Biochemist: A tryptophan on a strand sits amid the loops of this site, on a SnoaL-like domain-containing protein from Muriicola. Here are the sequences.

Target: METIEHVITLEKEALNQWSKANPLGYGIHAHKDQIYFDNLGAQDQIEGKEKIGEYVKETFAQLQPHNYELVGLKARQYGDVVILSYRYHPTMPDGSPSAQWAATVVYALIDSKWQLVHASWVMLKPPGMG

Starting antibody Fv: VH: QVQLVQSGAEVKKPGASVKVSCKASGYTFLIFFMHWVRQAPGQGLEWMGWIFLFDGNTNYTQMFQGRVTMTRDTSISTAYMEVSRLRSDDTAVYYCARGPSIFSLSLKNPVWGKGTTVTVSS VL: QSALTQPPSASGSPGQSVTISCTGTSSDIGYGNYVSWYQQHPGKAPKLMIYEVSKRPSGVPDRFSGSKSGNTASLTVSGLQAEDEADYYCSSLTENFILVFGGGTKLTVL

This is the structural model for those sequences.
Amino acid sequence: METIEHVITLEKEALNQWSKANPLGYGIHAHKDQIYFDNLGAQDQIEGKEKIGEYVKETFAQLQPHNYELVGLKARQYGDVVILSYRYHPTMPDGSPSAQWAATVVYALIDSKWQLVHASWVMLKPPGMG
Amino acid sequence: QVQLVQSGAEVKKPGASVKVSCKASGYTFLIFFMHWVRQAPGQGLEWMGWIFLFDGNTNYTQMFQGRVTMTRDTSISTAYMEVSRLRSDDTAVYYCARGPSIFSLSLKNPVWGKGTTVTVSS
Amino acid sequence: QSALTQPPSASGSPGQSVTISCTGTSSDIGYGNYVSWYQQHPGKAPKLMIYEVSKRPSGVPDRFSGSKSGNTASLTVSGLQAEDEADYYCSSLTENFILVFGGGTKLTVL
């Protein structure tokens, strides 16, 4: 429970950077060999924190500041691995529509630090699509 | 550089169909909506509809419902607009235009194709 | 049809100011701050001059300005020049990302 709560805190720190329109900040806890997938431009997966940063900087350049809610958050610990699963529901300050996402992320204990080793992000509902 | 390259001019007879292509380059194709807008000779701009390039969902103006089909091929970053059962009053320049992204409704960085002239005559 | 209403023409002499109106409803012009203005020279694609009611894209001179009051948006071209002779269209991005255009205004430089 203490470990799970700690990892959830780490993930929320990363999401808070994202929600302030800092897409590179989502990687603040990333391991150098992180694997990243999304159903946009990263369908073939991207390996390595640096390559993920290049992709994220380009693809999410139009990211706007927003609030968010984590929906259905589940966490499982398997030894030195913690898996988080949640839906990400952003709320735009101007009331405009926003996309909704499902995420699965994996943290591992490496060099006495919990680090993000895998993130999978799936857009479930595009903005304004009733 | 960001650009939209449209297919060349078409001459069609009434009752035929036309399919216009719009190839995108220089940006992440999937996160944007794409508008199609036409302009008949001497007339104003007329919105036809949009396609969301991620999932292919569309929204057509009522006038074109049942006659227009907007599609895309994500593997080549290309959007398509097809009008069936052409009439002489479908003679127009047809434009593709990059719409909003999933992150912003602002159109401060619009990209328009150069237009495709479609002439419908008997 | 819920087209935005523009005067069909406007004119001015070099150096003067001209204002073009664009009137709609609470569902379009009044809905939000996504009003745009486009300039179109003959045979060319439209060029964005104003977005978000009053903002200019990079490369558009500051003699082009936009404003909105209620359900009416306005484009003002000050210091009128010969190259400003063109058609001008307002547009509004409305609910469900529907794009609504005005009928256009032909601006003549005398």

Structural biologist: All structures here are modeled, and every binding outcome is a prediction drawn from them, not a measurement. Numbering runs sequentially along each chain. Antibody residues are marked heavy or light; the rest, like that tryptophan, Trp101, belong to the target.

Biochemist: What does heavy Phe103Tyr do?

Structural biologist: It is predicted to bind worse than the start. In CDR-H3, the phenylalanine lies against Phe60, Gln62, Leu63 and Trp101. Tyrosine reaches Trp18 but gives up Gln62 and Trp101, suggesting that this largely hydrophobic patch accommodates a hydroxyl poorly.

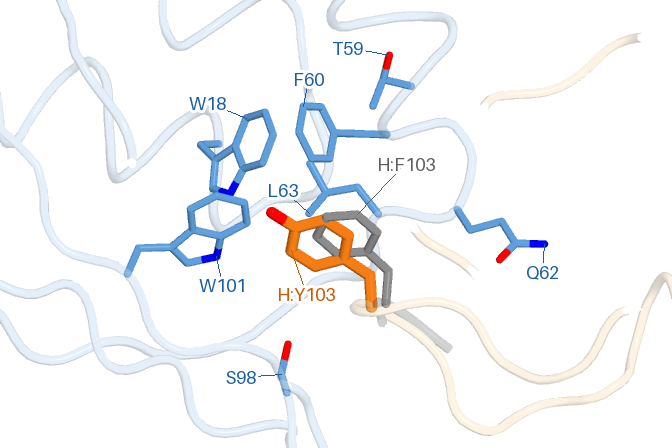
Heavy Phe103Tyr is shown near Trp18, Phe60, Leu63 and Trp101, with the old side chain gray, the new one orange and target residues blue. The close-ups each come from a single predicted structure, whose polar contacts are dashed; a bond that most other predictions lack is treated as absent in the text.

Biochemist: And heavy Phe52Leu/Asp55Thr, in CDR-H2?

Structural biologist: That is a predicted loss. Heavy Phe52 rests on Met123, Pro126 and Met129, while heavy Asp55 only grazes the latter two. The variant cannot be placed reliably, so its contacts are unknown, though losing the ring's flat nonpolar surface may matter.

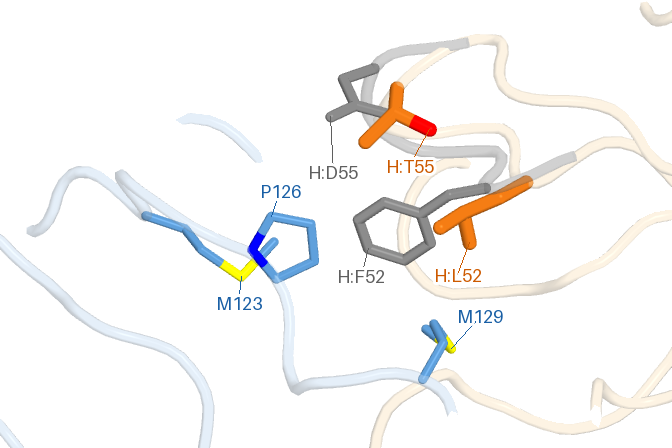
Heavy Phe52Leu/Asp55Thr appears beside Met123, Pro126 and Met129.

Biochemist: How about heavy Phe32Leu/light Phe97Thr?

Structural biologist: The pair is predicted to be deleterious. It removes one ring from Gln62 and another, in CDR-L3, from Pro97, Pro127 and Gly128. Aromatic rings often stack well on prolines, but with the new pose uncertain, neither substitution can be singled out.

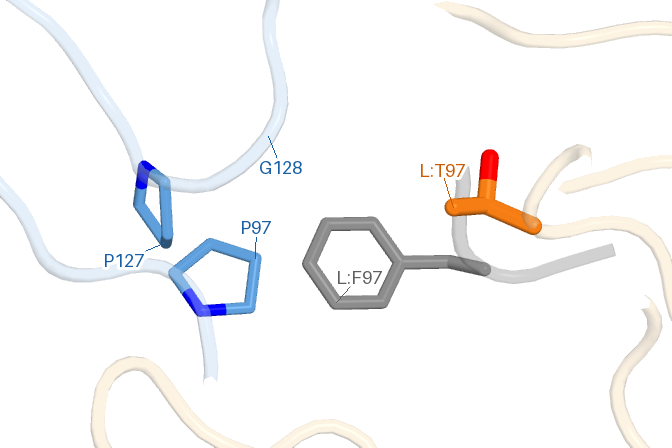
Light Phe97Thr is overlaid on the earlier pose, near Pro97, Pro127 and Gly128.

Biochemist: What happens with heavy Ile102Phe/Leu105Phe?

Structural biologist: It is predicted to destabilize the complex. In CDR-H3, heavy Ile102 fits against Trp101, Met123 and Pro127, and heavy Leu105 against Ser96. Both replacements are hydrophobic but bulkier, so crowding is plausible, although no dependable pose confirms it.

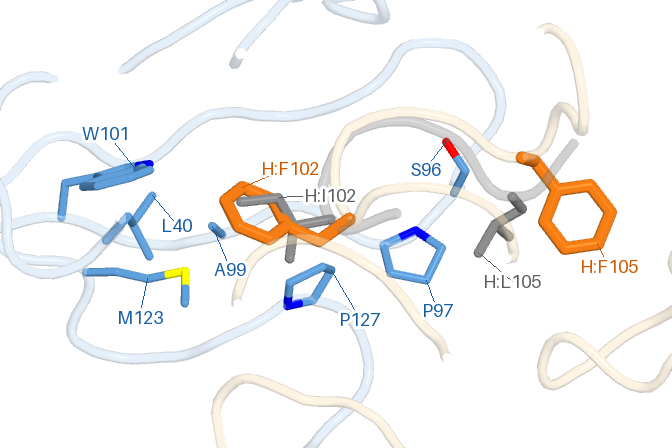
Heavy Ile102Phe/Leu105Phe is drawn with Ser96, Trp101, Met123 and Pro127.

Biochemist: Heavy Ile31Asn/Ser101Gly?

Structural biologist: A large predicted loss. Heavy Ile31, in CDR-H1, covers Leu40, and heavy Ser101 hydrogen-bonds to Gln62. Asparagine is a poor partner for leucine, and glycine has no hydroxyl and may loosen CDR-H3. Either could contribute; the variant's placement is unresolved.

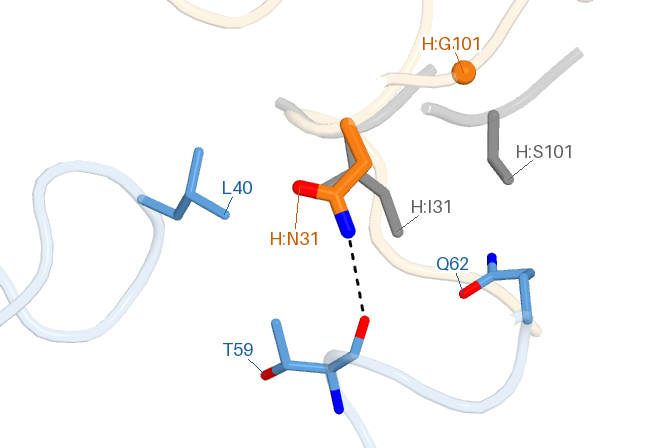
Heavy Ile31Asn/Ser101Gly is shown with Leu40, Thr59 and Gln62.

Biochemist: What about heavy Phe52Trp/Ile102Asn?

Structural biologist: It is predicted to bind far worse. Both original residues touch Met123. The variant puts a larger ring on one side and a polar amide by Trp101, which may spoil a shared hydrophobic cluster. No trustworthy pose emerges, so the starting design remains the running best.

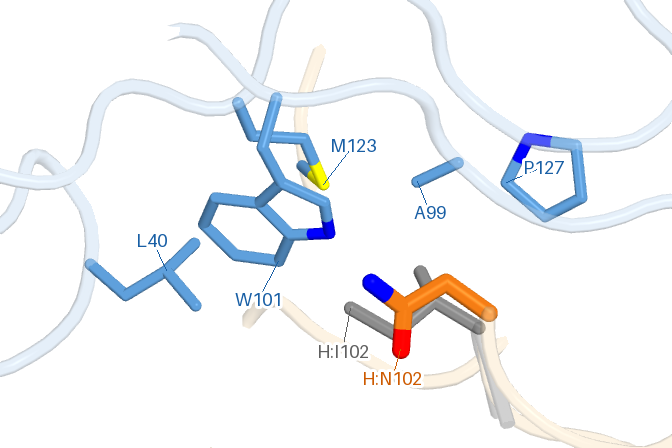
Heavy Ile102Asn appears near Trp101, Met123 and Pro127.

Biochemist: And heavy Phe33Tyr/Ser104Gly?

Structural biologist: This is predicted to be beneficial and becomes the running best. In CDR-H1, heavy Phe33 touches Met129; tyrosine instead lies on Pro127 and Gly128, hydrogen-bonding to the Gly128 backbone. Heavy position 104 goes from brushing Gln62 and Gln64 to brushing Ser96 and Pro97. Heavy Ser101 loses its bond to Gln62, but the heavy Ile102 backbone gains hydrogen bonds to Ser98 and the Ala99 backbone. Glycine may let CDR-H3 resettle, though the two substitutions' contributions cannot be separated.

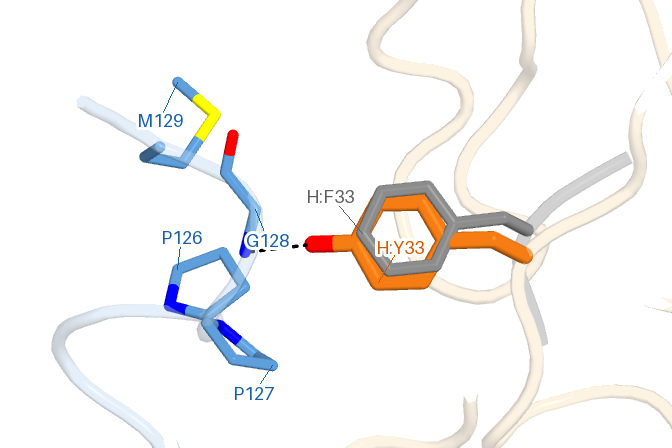
Heavy Phe33Tyr is drawn with Pro126, Pro127, Gly128 and Met129.

Biochemist: On that background, what does heavy Phe54Glu/Ile102Asp do?

Structural biologist: It is predicted to be strongly deleterious. Heavy Phe54, in CDR-H2, covers Asn39, Leu40 and Met123, and heavy Ile102 meets Trp101 and Pro127. The new arrangement is uncertain, but burying carboxylates on these mostly nonpolar surfaces would strip their water with little in return.

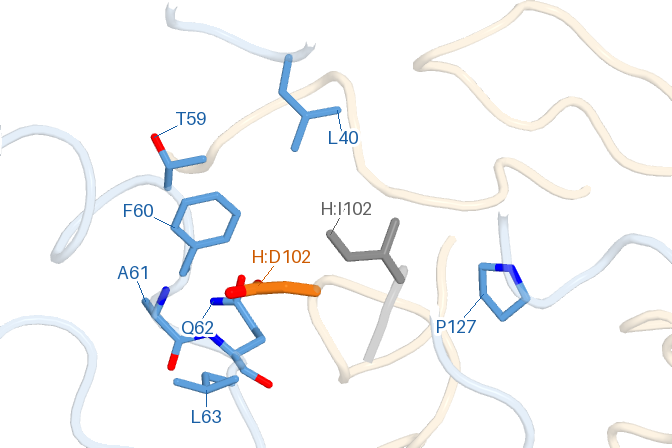
Heavy Ile102Asp is overlaid on the earlier pose, with Leu40, Phe60, Leu63 and Pro127.

Biochemist: And heavy Phe52Asn/Phe54Arg?

Structural biologist: Another large predicted loss, again without a reliable pose. The two rings together cover Asn39, Leu40, Met123 and Pro126. An amide and a positive charge presumably make poor replacements for that nonpolar cover.

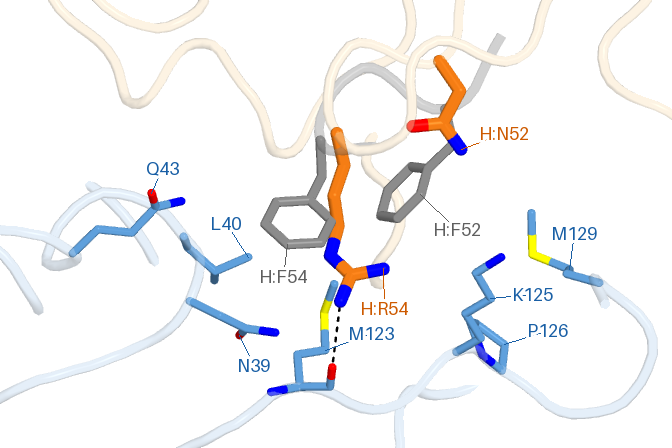
Heavy Phe52Asn/Phe54Arg is shown near Asn39, Leu40, Met123 and Pro126.

Biochemist: How does heavy Ile102Asn/Gly104Asp fare?

Structural biologist: It is predicted to destabilize the complex severely. Asparagine could in principle keep the backbone bonds of heavy Ile102, but hardly its hydrophobic fit against Trp101. Aspartate adds charge and restricts the backbone where glycine just skims Ser96 and Pro97. The model settles on no clear placement, so these are inferences.

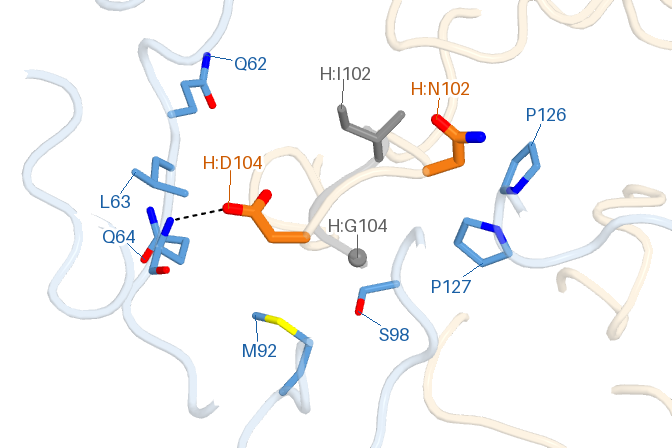
Heavy Ile102Asn/Gly104Asp appears with Gln62, Leu63, Ser98 and Pro127.

Biochemist: What about light Gly32Leu?

Structural biologist: It is predicted to bind better and is carried forward as the running best. This CDR-L1 glycine has no consistent target contact, whereas leucine reaches Gly95 and Ser96. Heavy Leu105 also gains a backbone hydrogen bond to Ser96 and contact with Pro97, and heavy Trp50 meets Gly128. The lone substitution earns the credit, probably by filling space at the interface's edge.

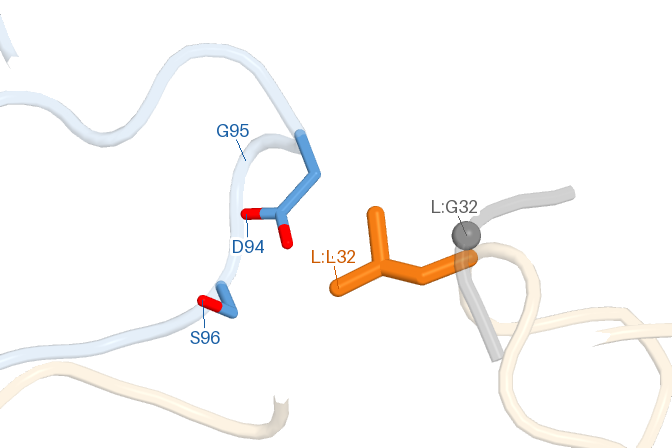
Light Gly32Leu is drawn beside Asp94, Gly95 and Ser96.

Biochemist: And heavy Tyr33Glu/Phe54Leu?

Structural biologist: That is predicted to bind much worse. Glutamate makes no lasting contact, forfeiting tyrosine's hold on Pro127 and Gly128, hydrogen bond included. Leucine keeps Leu40 and trades Asn39 for Met123. Farther off, light Leu32 leaves Gly95 and Ser96, and heavy Leu105 loses its bond to Ser96. Removing the tyrosine looks the likelier cause, but it is not isolated.

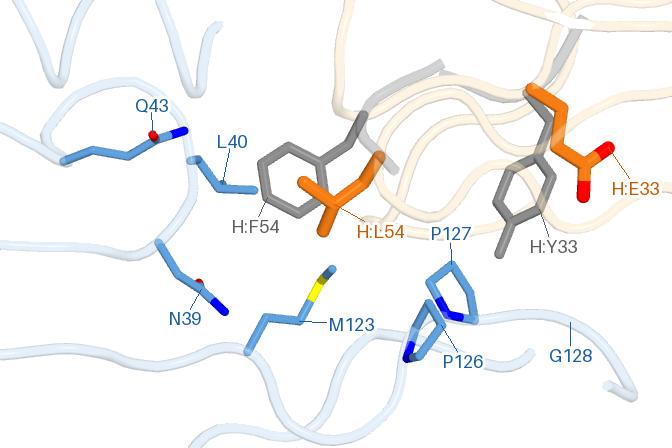
Heavy Tyr33Glu/Phe54Leu is shown with Asn39, Leu40, Met123, Pro127 and Gly128.

Biochemist: Heavy Ile31Tyr/Ser101Leu?

Structural biologist: The pair is predicted to be highly deleterious. In the running best, heavy Ile31 sits against Thr59 and heavy Ser101 scarcely reaches Pro127. Both replacements are larger and may not fit, but the pose is too uncertain for contacts to explain the result.

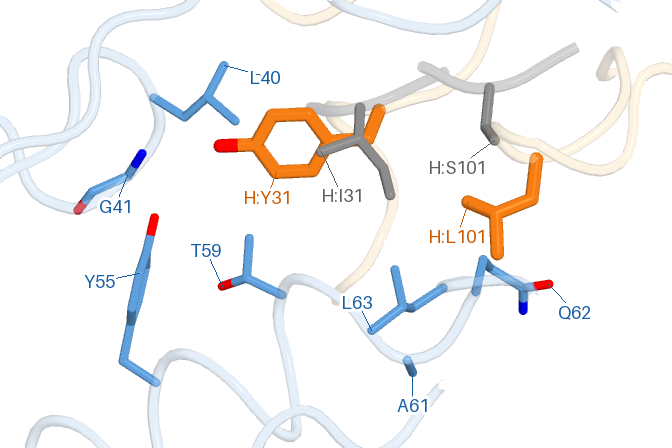
Heavy Ile31Tyr/Ser101Leu is overlaid on the earlier pose, near Leu40, Thr59 and Gln62.

Biochemist: What does heavy Ser101Asn/Leu105Pro do?

Structural biologist: It is a predicted gain and becomes the running best. Asparagine rests against Gln62, where serine only grazes Pro127. Proline stays on Ser96 but drops leucine's backbone bond there and its Pro97 contact, while the heavy Phe103 backbone gains a hydrogen bond to Ser98. Also gone are heavy Thr28's bond to the Glu58 backbone and the contacts of heavy Trp50 with Gly128 and heavy Ile102 with Pro127. Contacts alone do not explain the outcome; perhaps proline steadies CDR-H3 while the amide suits its polar neighbor.

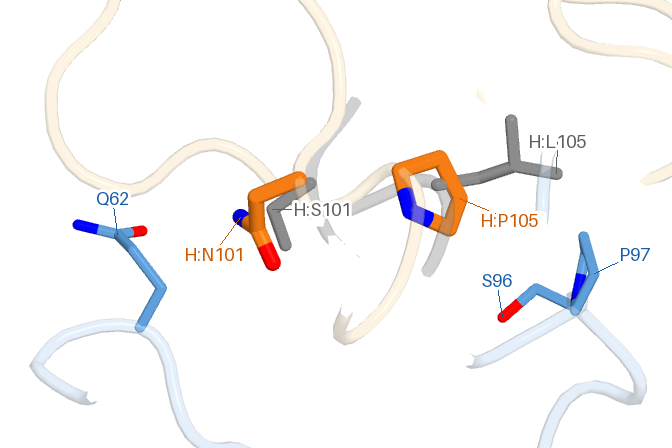
Heavy Ser101Asn/Leu105Pro appears beside Gln62, Ser96 and Pro97.

Biochemist: Which design comes out best overall?

Structural biologist: The one carrying heavy Phe33Tyr/Ser101Asn/Ser104Gly/Leu105Pro and light Gly32Leu. It is predicted to bind far better than the start, with a confidently modeled interface.

Its sequence: VH: QVQLVQSGAEVKKPGASVKVSCKASGYTFLIFYMHWVRQAPGQGLEWMGWIFLFDGNTNYTQMFQGRVTMTRDTSISTAYMEVSRLRSDDTAVYYCARGPNIFGPSLKNPVWGKGTTVTVSS VL: QSALTQPPSASGSPGQSVTISCTGTSSDIGYLNYVSWYQQHPGKAPKLMIYEVSKRPSGVPDRFSGSKSGNTASLTVSGLQAEDEADYYCSSLTENFILVFGGGTKLTVL

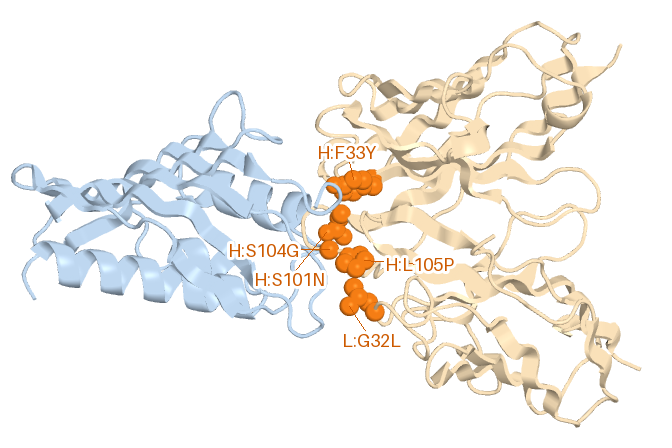
The whole final complex shows the target in pale blue, the binder in pale orange and side chains differing from the start as orange spheres.

Biochemist: So what does this target want from a binder?

Structural biologist: The predictions favor a closely fitted hydrophobic center: heavy Ile102 on Trp101 and Met123, heavy Phe103 on Trp18, Phe60 and Leu63, and heavy Phe52 and Phe54 spanning Leu40, Met123 and Pro126. Around it, they favor heavy Ile31 by Leu40 and Thr59, light Phe97 against the prolines, heavy Tyr33 bonding to the Gly128 backbone, and light Leu32 reaching Ser96. In CDR-H3, asparagine, glycine and proline at heavy 101, 104 and 105 accompany backbone bonds to Ser98 and Ala99.

They disfavor charges or amides in the center, a hydroxyl on heavy Phe103, and larger rings at heavy 31, 52 and 102. Only the heavy 103 and light 32 substitutions are isolated, so the other preferences are less certain.